# Sequence changes in a minibinder designed against MraZ

The target is the transcriptional regulator MraZ from Euzebya, possibly a single domain of it. Its site centers on strands carrying histidine, aliphatic and arginine side chains, flanked by charged loops and helices. The binder has 90 residues and presents two helices to this surface.

Target sequence: MEEQDDSAEFLGTHHHAMDTKGRLVLPATFRELLKEGMVMTIGYDNCLTLQTTSEWKKTLTTLRSLKTSNPRERLFTRLVASNAEPQTLDKQGRISIPQDLREYARLDKDVAVVGAVTRVEIWDAGRWDEYEGGGLSNLAELSAEFDINIF

Starting binder sequence: SAEELIEAIAELMDEFEEQYAAARQRYMSYKRRRRAAEEAGEPPPDEEEIASLEERAEEIKDRKNDLTEEYWRRVDEVEEEEEEEEEEEQ

The predicted pose of the binder on its target:
Amino acid sequence: MEEQDDSAEFLGTHHHAMDTKGRLVLPATFRELLKEGMVMTIGYDNCLTLQTTSEWKKTLTTLRSLKTSNPRERLFTRLVASNAEPQTLDKQGRISIPQDLREYARLDKDVAVVGAVTRVEIWDAGRWDEYEGGGLSNLAELSAEFDINIF
Amino acid sequence: SAEELIEAIAELMDEFEEQYAAARQRYMSYKRRRRAAEEAGEPPPDEEEIASLEERAEEIKDRKNDLTEEYWRRVDEVEEEEEEEEEEEQ
């Protein structure tokens, strides 16, 4: 069977609370897409990423293509891989975020669970609000810079 | 049952998350309009309306977070009871 269009589409932003043990209930719409397993690791800009197991295989292919003899490519691979943790939703759609990853993403109680098309991102809610506000004011500039027009 | 109650709380958490998202969007939209008006030297939107929108969003967030705390409290209680039963059987 060829890999085909069962790619997950993660859309929207959901505001949830994490408890003091790092436990989080995922949004209902994302739970269905992640029910067969996922991998959590670091993301750009001090967020966390969740990928389906299927999407994680694509990420691994990219990491394997990097040259271990190149110190910067080696560093990137180490950072992403060493912080990667397989996660499985429990019976009610919950995950647990390891302490080291909570510290990397500077998570406190309020988090934003953000759909980023092929992955989910977990952000501190306040930092997400600031990041999104800055990006929205530049949307037209971003579109022109990359010659993208979807409107 | 305890599981049914936990599931019901989770459904309420989802409902309040949706309400919060809507309230937050209205508040943030008003804030952006206020900033744009200030930069243009134009009259700002009604300040009482902005404050009211912020208060509403915060109220919903607080209730949502209270439900989340109750949710985990009940989950922990069930897990503690299961652990005690296993220890007594040994």
């Amino acid at each position: 069977m060829e890999e085909q269009d069962d790619s997950a589409e993660f859309l929207g932003t959901h505001h949830h609370a994490m408890d003091t043990k790092g436990r989080l209930v995922l949004p209902a719409t994302f739970r269905e897409l992640l029910k067969e397993g996922m991998v959590m690791t670091i993301g750009y800009d001090n967020c966390l990423t969740l990928q389906t197991t299927s999407e994680w295989k694509k990420t691994l292919t990219t990491l394997r293509s990097l040259k271990t003899s190149n110190p910067r490519e080696r560093l990137f691979t180490r950072l992403v891989a060493s912080n990667a943790e397989p996660q499985t939703l429990d019976k009610q759609g919950r995950i647990s975020i390891p302490q080291d990853l909570r510290e990397y993403a500077r998570l406190d109680k309020d988090v934003a669970v953000v759909g980023a098309v092929t992955r989910v991102e977990i952000w501190d809610a306040g930092r997400w609000d600031e990041y999104e506000g800055g990006g929205l004011s530049n949307l037209a500039e971003l579109s022109a810079e990359f010659d993208i027009n979807i409107f | 049952s305890a599981e049914e109650l936990i599931e019901a709380i989770a459904e309420l958490m989802d409902e309040f998350e949706e309400q919060y998202a809507a309230a937050r969007q209205r508040y943030m939209s008003y804030k952006r309009r206020r900033r744009a008006a200030e930069e243009a030297g134009e009259p700002p939107p009604d300040e009482e309306e902005i404050a009211s929108l912020e208060e509403r969003a915060e109220e919903i967030k607080d209730r949502k977070n209270d439900l989340t705390e109750e949710y985990w409290r009940r989950v922990d209680e069930v897990e503690e009871e299961e652990e005690e039963e296993e220890e007594e059987e040994q």

All structures and outcomes here are computed by structure prediction, and none is measured. Each variant is compared with the parent sequence, meaning the best design up to that point. Changes always refer to the binder, and target residues are labeled as such.

1. The changes E3Q, R24H, D46S and N65H together appear to enhance binding in the model. On helix 1, H24 trades arginine's salt bridges with target D129 and E132, and its contact with target H15, for a hydrogen bond to target D129. On helix 2, H65 keeps asparagine's hydrogen bond to target D110 and now lies against that residue as well as target K109, although E69 loses its salt bridge to the lysine. Q3 grazes target Q92, and loop residue 46 stays clear. Histidine's ability to both pack and hydrogen bond may help, but no change is isolated. All four carry forward.

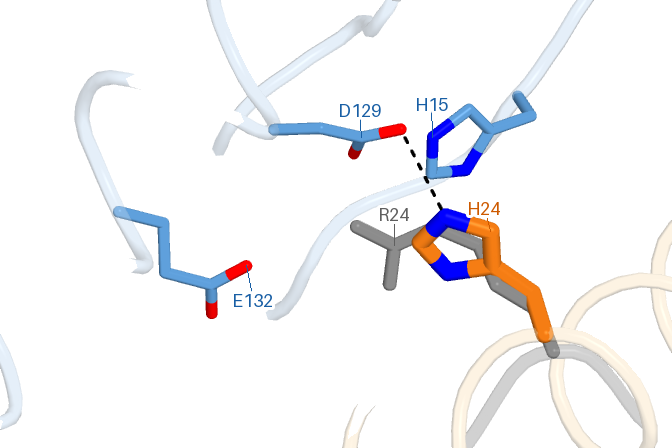
R24H near target H15, D129 and E132, with the old side chain in gray, the new one in orange and target residues in blue. Only one of the repeated predictions is pictured each time, with dashes for its possible hydrogen bonds; some don't hold up in repeat predictions, and the text doesn't count them.

2. Incorporating A21T and K61R is predicted to boost affinity. T21 reaches lightly toward target T13, H14 and H15, where alanine had no stable contact, and R61 rests against target D110 as lysine did. Elsewhere, E17 gains a hydrogen bond to the backbone of target H15, and Y71 and V75 engage target R94, suggesting a closer fit for both helices. This becomes the parent sequence.

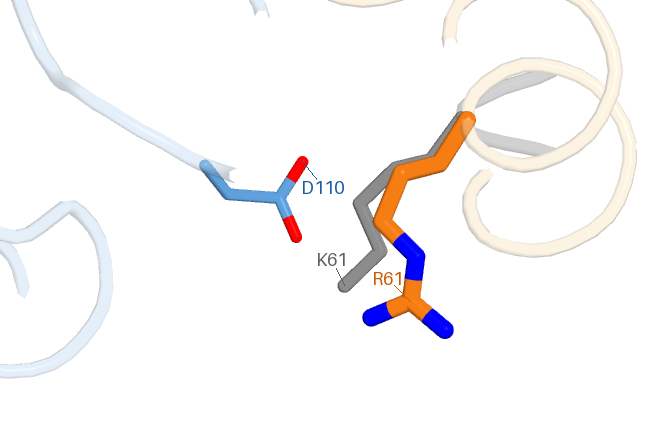
K61R beside target D110.

3. The Q3N, R61Y variant's predicted engagement with the target fades sharply, and no reliable complex emerges. Q3 was peripheral, whereas R61 placed a positive charge beside target D110. Replacing that charge with a bulky neutral ring is the likelier cause, though the changes are not separated.

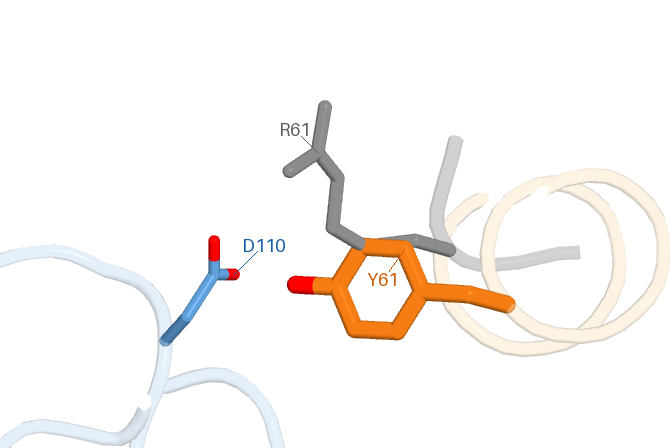
R61Y beside target D110.

4. With R32K, K64E, H65S and Y71V in place, the binder is predicted to fall far below the parent sequence, and its placement becomes uncertain. In the parent, R32 lies against target L136, K64 bonds to the backbone of target H15, H65 meets target K109 and D110, and Y71 bridges target V25 and R94. Glutamate cannot donate lysine's hydrogen bond, and the other replacements are shorter, so several supports may weaken at once.

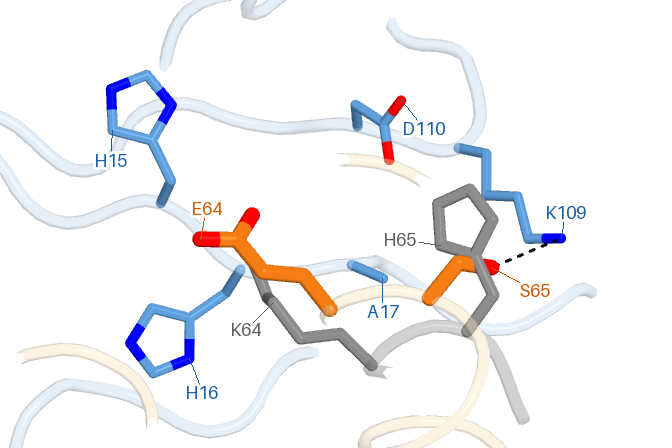
H65S and K64E near target H15, H16, A17, K109 and D110.

5. Y20N with W72F appears to impair modeled binding severely. The Y20 ring lay against target H15, and asparagine makes no lasting contact. F72 retains tryptophan's contacts with target D19, R23, L24 and R94 and adds target V25, although Y71 loses its hydrogen bond to target R94. The contacts point more toward the loss of the ring at position 20.

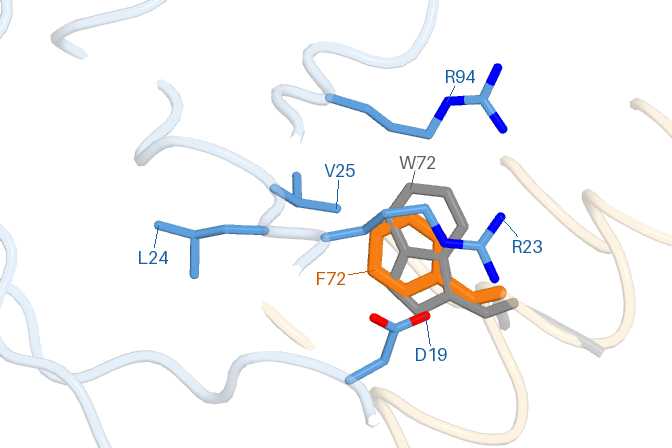
W72F among target D19, R23, L24, V25 and R94.

6. Incorporating T21E, H24Y, E69Y and Y71D is expected to reduce affinity greatly, and the model finds no dependable binding mode. Y71D puts a short, charged group where a ring covered hydrophobic target V25, while H24Y enlarges the partner of target D129. T21 and E69 had only light contacts, with target residues 13–15 and K109 respectively. Responsibility cannot be assigned to one change.

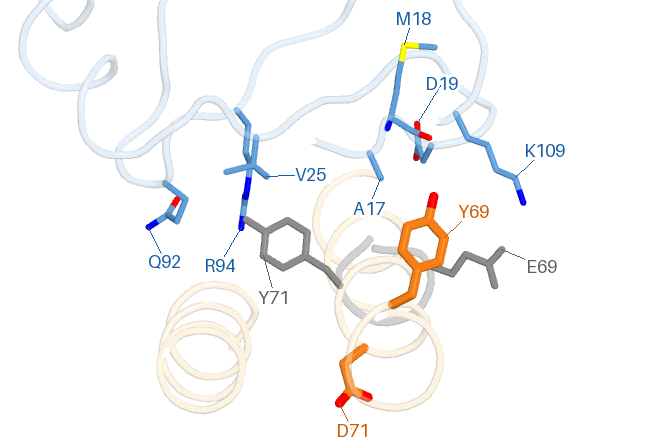
E69Y and Y71D overlaid on the parent's pose, near target A17, D19, V25, R94 and K109.

7. The Y71L, E79N variant's modeled engagement drops steeply, again without a trustworthy complex. E79 had no persistent target contact, which implicates position 71. Leucine is hydrophobic enough for target V25 but lacks the ring and the hydroxyl that reaches target R94. Together with the valine and aspartate variants, this suggests that hydrophobicity or polarity alone is insufficient here.

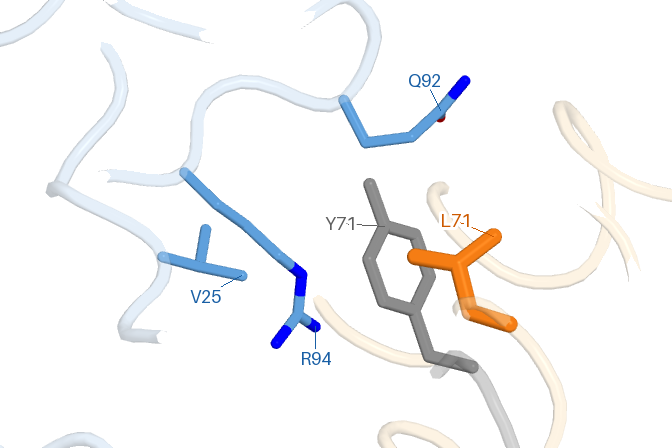
Y71L near target V25, Q92 and R94.

8. With Q3R, E7N, M28F and V75E in place, the binder greatly underperforms the parent sequence in the prediction. R3 still grazes target Q92, N7 loses its light contact there, and F28 meets target D129 as methionine did. E75 leaves the valine's position against target R94 and bonds to target Q92. E79 gains a salt bridge to target R94, but Y71 loses its hydrogen bond to it. The new polar contacts may compensate poorly for the original arrangement around this arginine.

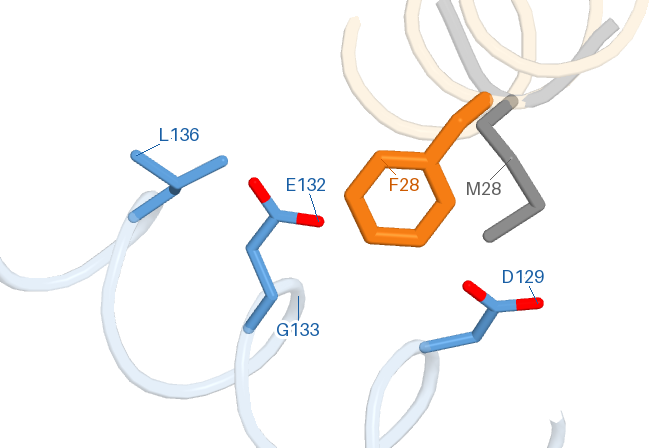
M28F near target D129, E132, G133 and L136.

9. E17Q with T21G appears to impair predicted binding heavily, leaving the binder's position unresolved. E17 lay against target H14 and H16 and bonded to target H14 and the backbone of H15, with T21 alongside. Glutamine removes the charge, while glycine removes a side chain and tends to destabilize helices. Either could loosen the hold on this histidine-rich strand.

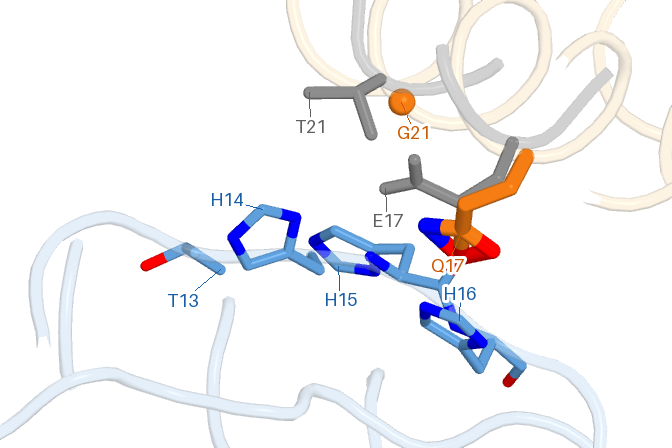
E17Q and T21G beside target T13, H14, H15 and H16.

10. Incorporating D14E and K64M is predicted to raise affinity. E14 gives up aspartate's salt bridge with target R31 and only brushes target A28 and R31. M64 exchanges lysine's backbone hydrogen bond at target H15 for packing against target H16. E17 now bonds to target H16, T21 takes over bonding to the backbone of target H15, and M13 meets target V25. A flexible nonpolar side chain plausibly suits the histidine ring, although the gain belongs to the pair. Both changes enter the parent sequence.

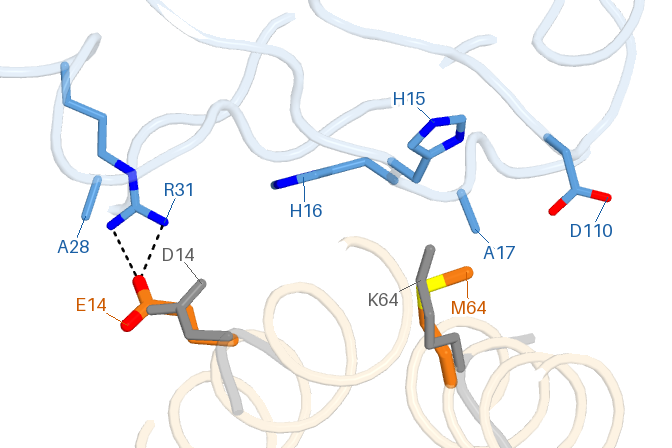
K64M and D14E near target H15, H16, A28, R31 and D110.

11. The P44G, W72F variant's predicted engagement remains about steady. Loop residue 44 is away from the target. F72 loses contact with target V25 but retains target D19, R23, L24 and R94, so a smaller aromatic ring seems adequate. This further implicates Y20N in variant 5, although that had a different parent. Neither change is kept.

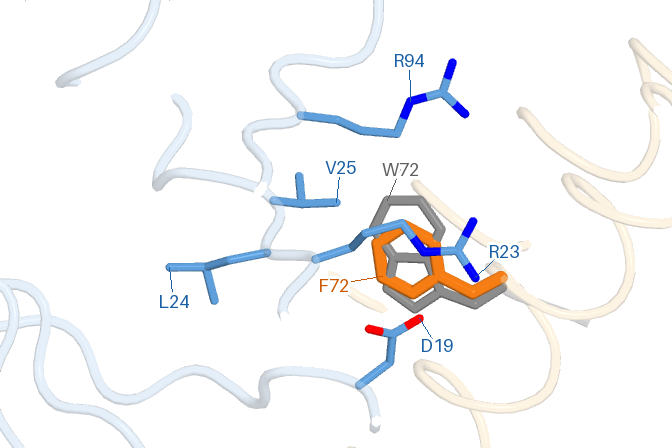
W72F against target D19, R23, L24, V25 and R94.

12. With E14Y, T21L, R32E and R61E in place, predicted binding falls far below that of the parent sequence, and no credible complex forms. L21 lacks the hydroxyl that bonded to target H15, and Y14 adds bulk near target A28 and R31. The charge reversals put glutamates beside target D110 and near the acidic helix bearing target L136, where repulsion is plausible.

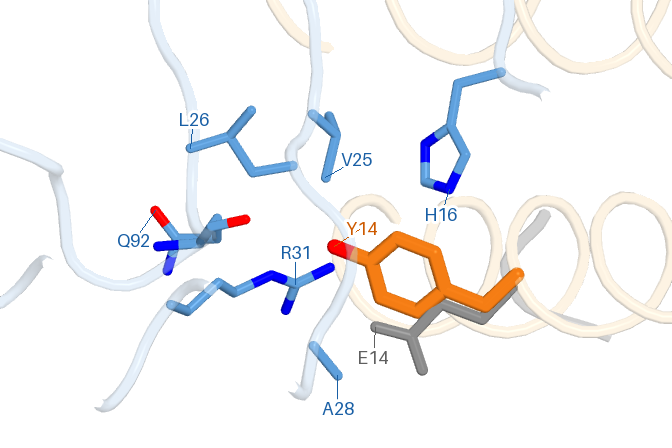
E14Y overlaid on the parent's pose, near target H16, V25, A28 and R31.

13. The combination of M13Q, M28N, R32D and D76E appears to weaken modeled binding drastically, with no settled placement. Polar groups replace the methionines against target V25 and D129, and a short acid replaces the arginine against target L136. D76E keeps its charge but lengthens the side chain that paired with target K21 and R23. Lost packing on helix 1 is a reasonable but untested explanation.

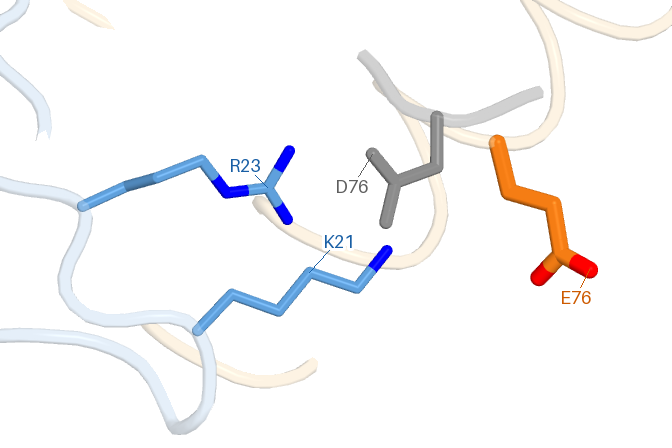
D76E overlaid on the parent's pose, beside target K21 and R23.

14. Incorporating E14Y, R32M, R61Q and V75T is expected to lower affinity substantially. Y14 only skims target R31, and M32 loses arginine's contact with target L136, merely brushing target G133. T75 largely withdraws from target R94, and Y71 loses its hydrogen bond there. A new hydrogen bond from Q61 to target D110 and a salt bridge from E79 to target R94 apparently do not offset these losses.

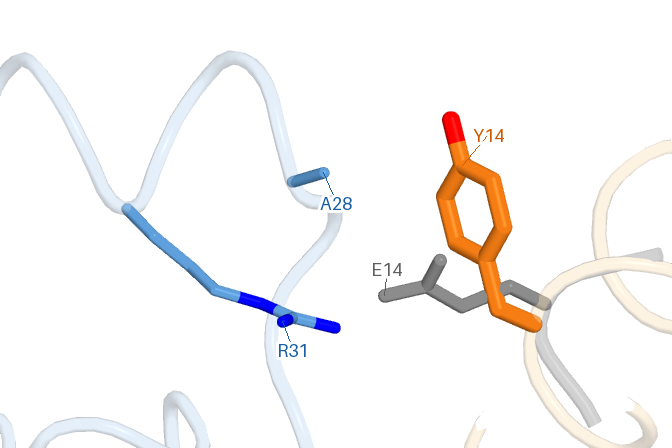
E14Y near target A28 and R31.

15. The M28N, W72K variant's predicted engagement fades severely, and the complex is no longer well defined. K72 replaces a broad ring with a positive charge between target R23 and R94, which probably costs packing and adds repulsion. N28 also shortens the side chain that met target D129, so position 72 may not be the sole cause.

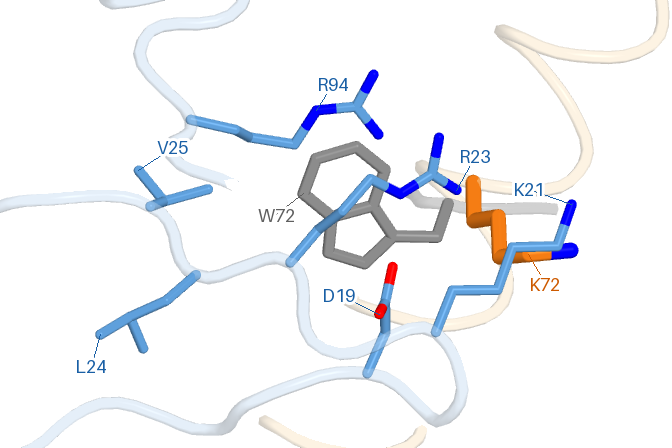
W72K among target D19, K21, R23, L24, V25 and R94.

16. With Q25K and D66E in place, the binder roughly matches the parent sequence in the prediction. K25 lies against target T13 and bonds to its backbone, where glutamine made only a glancing contact. Position 66 stays off the interface. The added contacts bring no evident benefit, and neither change is kept.

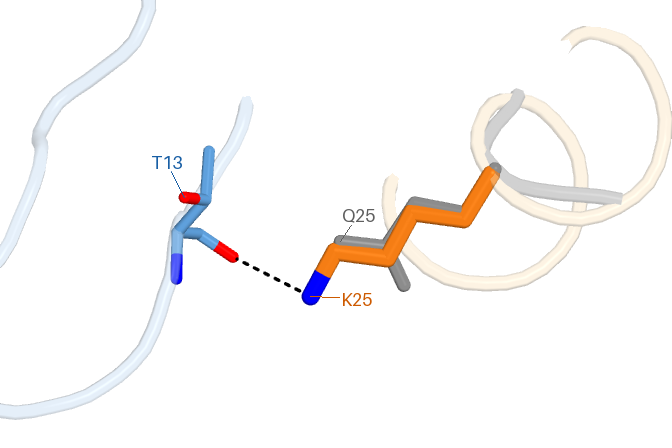
Q25K beside target T13.

The best design overall is variant 10, which carries E3Q, D14E, A21T, R24H, D46S, K61R, K64M and N65H. It has a confidently modeled interface and is predicted to bind far better than the starting design.

Final binder sequence: SAQELIEAIAELMEEFEEQYTAAHQRYMSYKRRRRAAEEAGEPPPSEEEIASLEERAEEIRDRMHDLTEEYWRRVDEVEEEEEEEEEEEQ

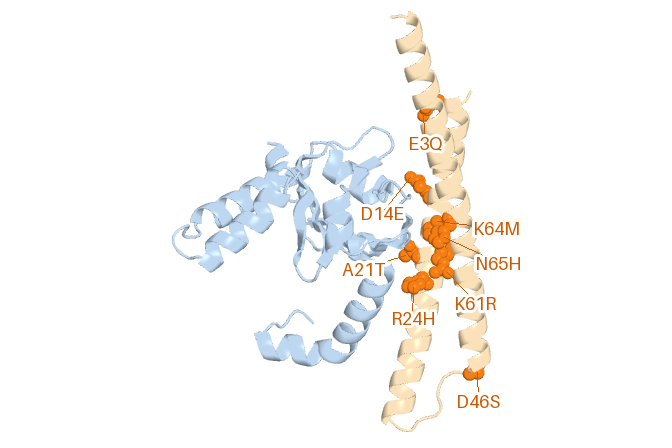
The final complex, with the target in pale blue, the binder in pale orange and side chains that differ from the start as orange spheres.

The predictions favor a binder that covers two neighboring patches, though the evidence for each position comes from combined changes. Along target H15 and H16, they favor an aromatic ring at binder position 20, glutamate at 17, a small hydrogen-bonding side chain at 21 and methionine at 64. Around target R23, L24, V25 and R94, they favor tyrosine at 71, tryptophan or phenylalanine at 72 and nonpolar side chains at 13 and 75, with D76 pairing with target K21 and R23. At the edges, the preferred design places H24, M28 and R32 against the helix bearing target D129 and L136, and R61 and H65 near target D110. The predictions disfavor removing the aromatic rings, introducing acids near the target's acidic edges, placing a positive charge at 72, and trading established packing for additional polar contacts.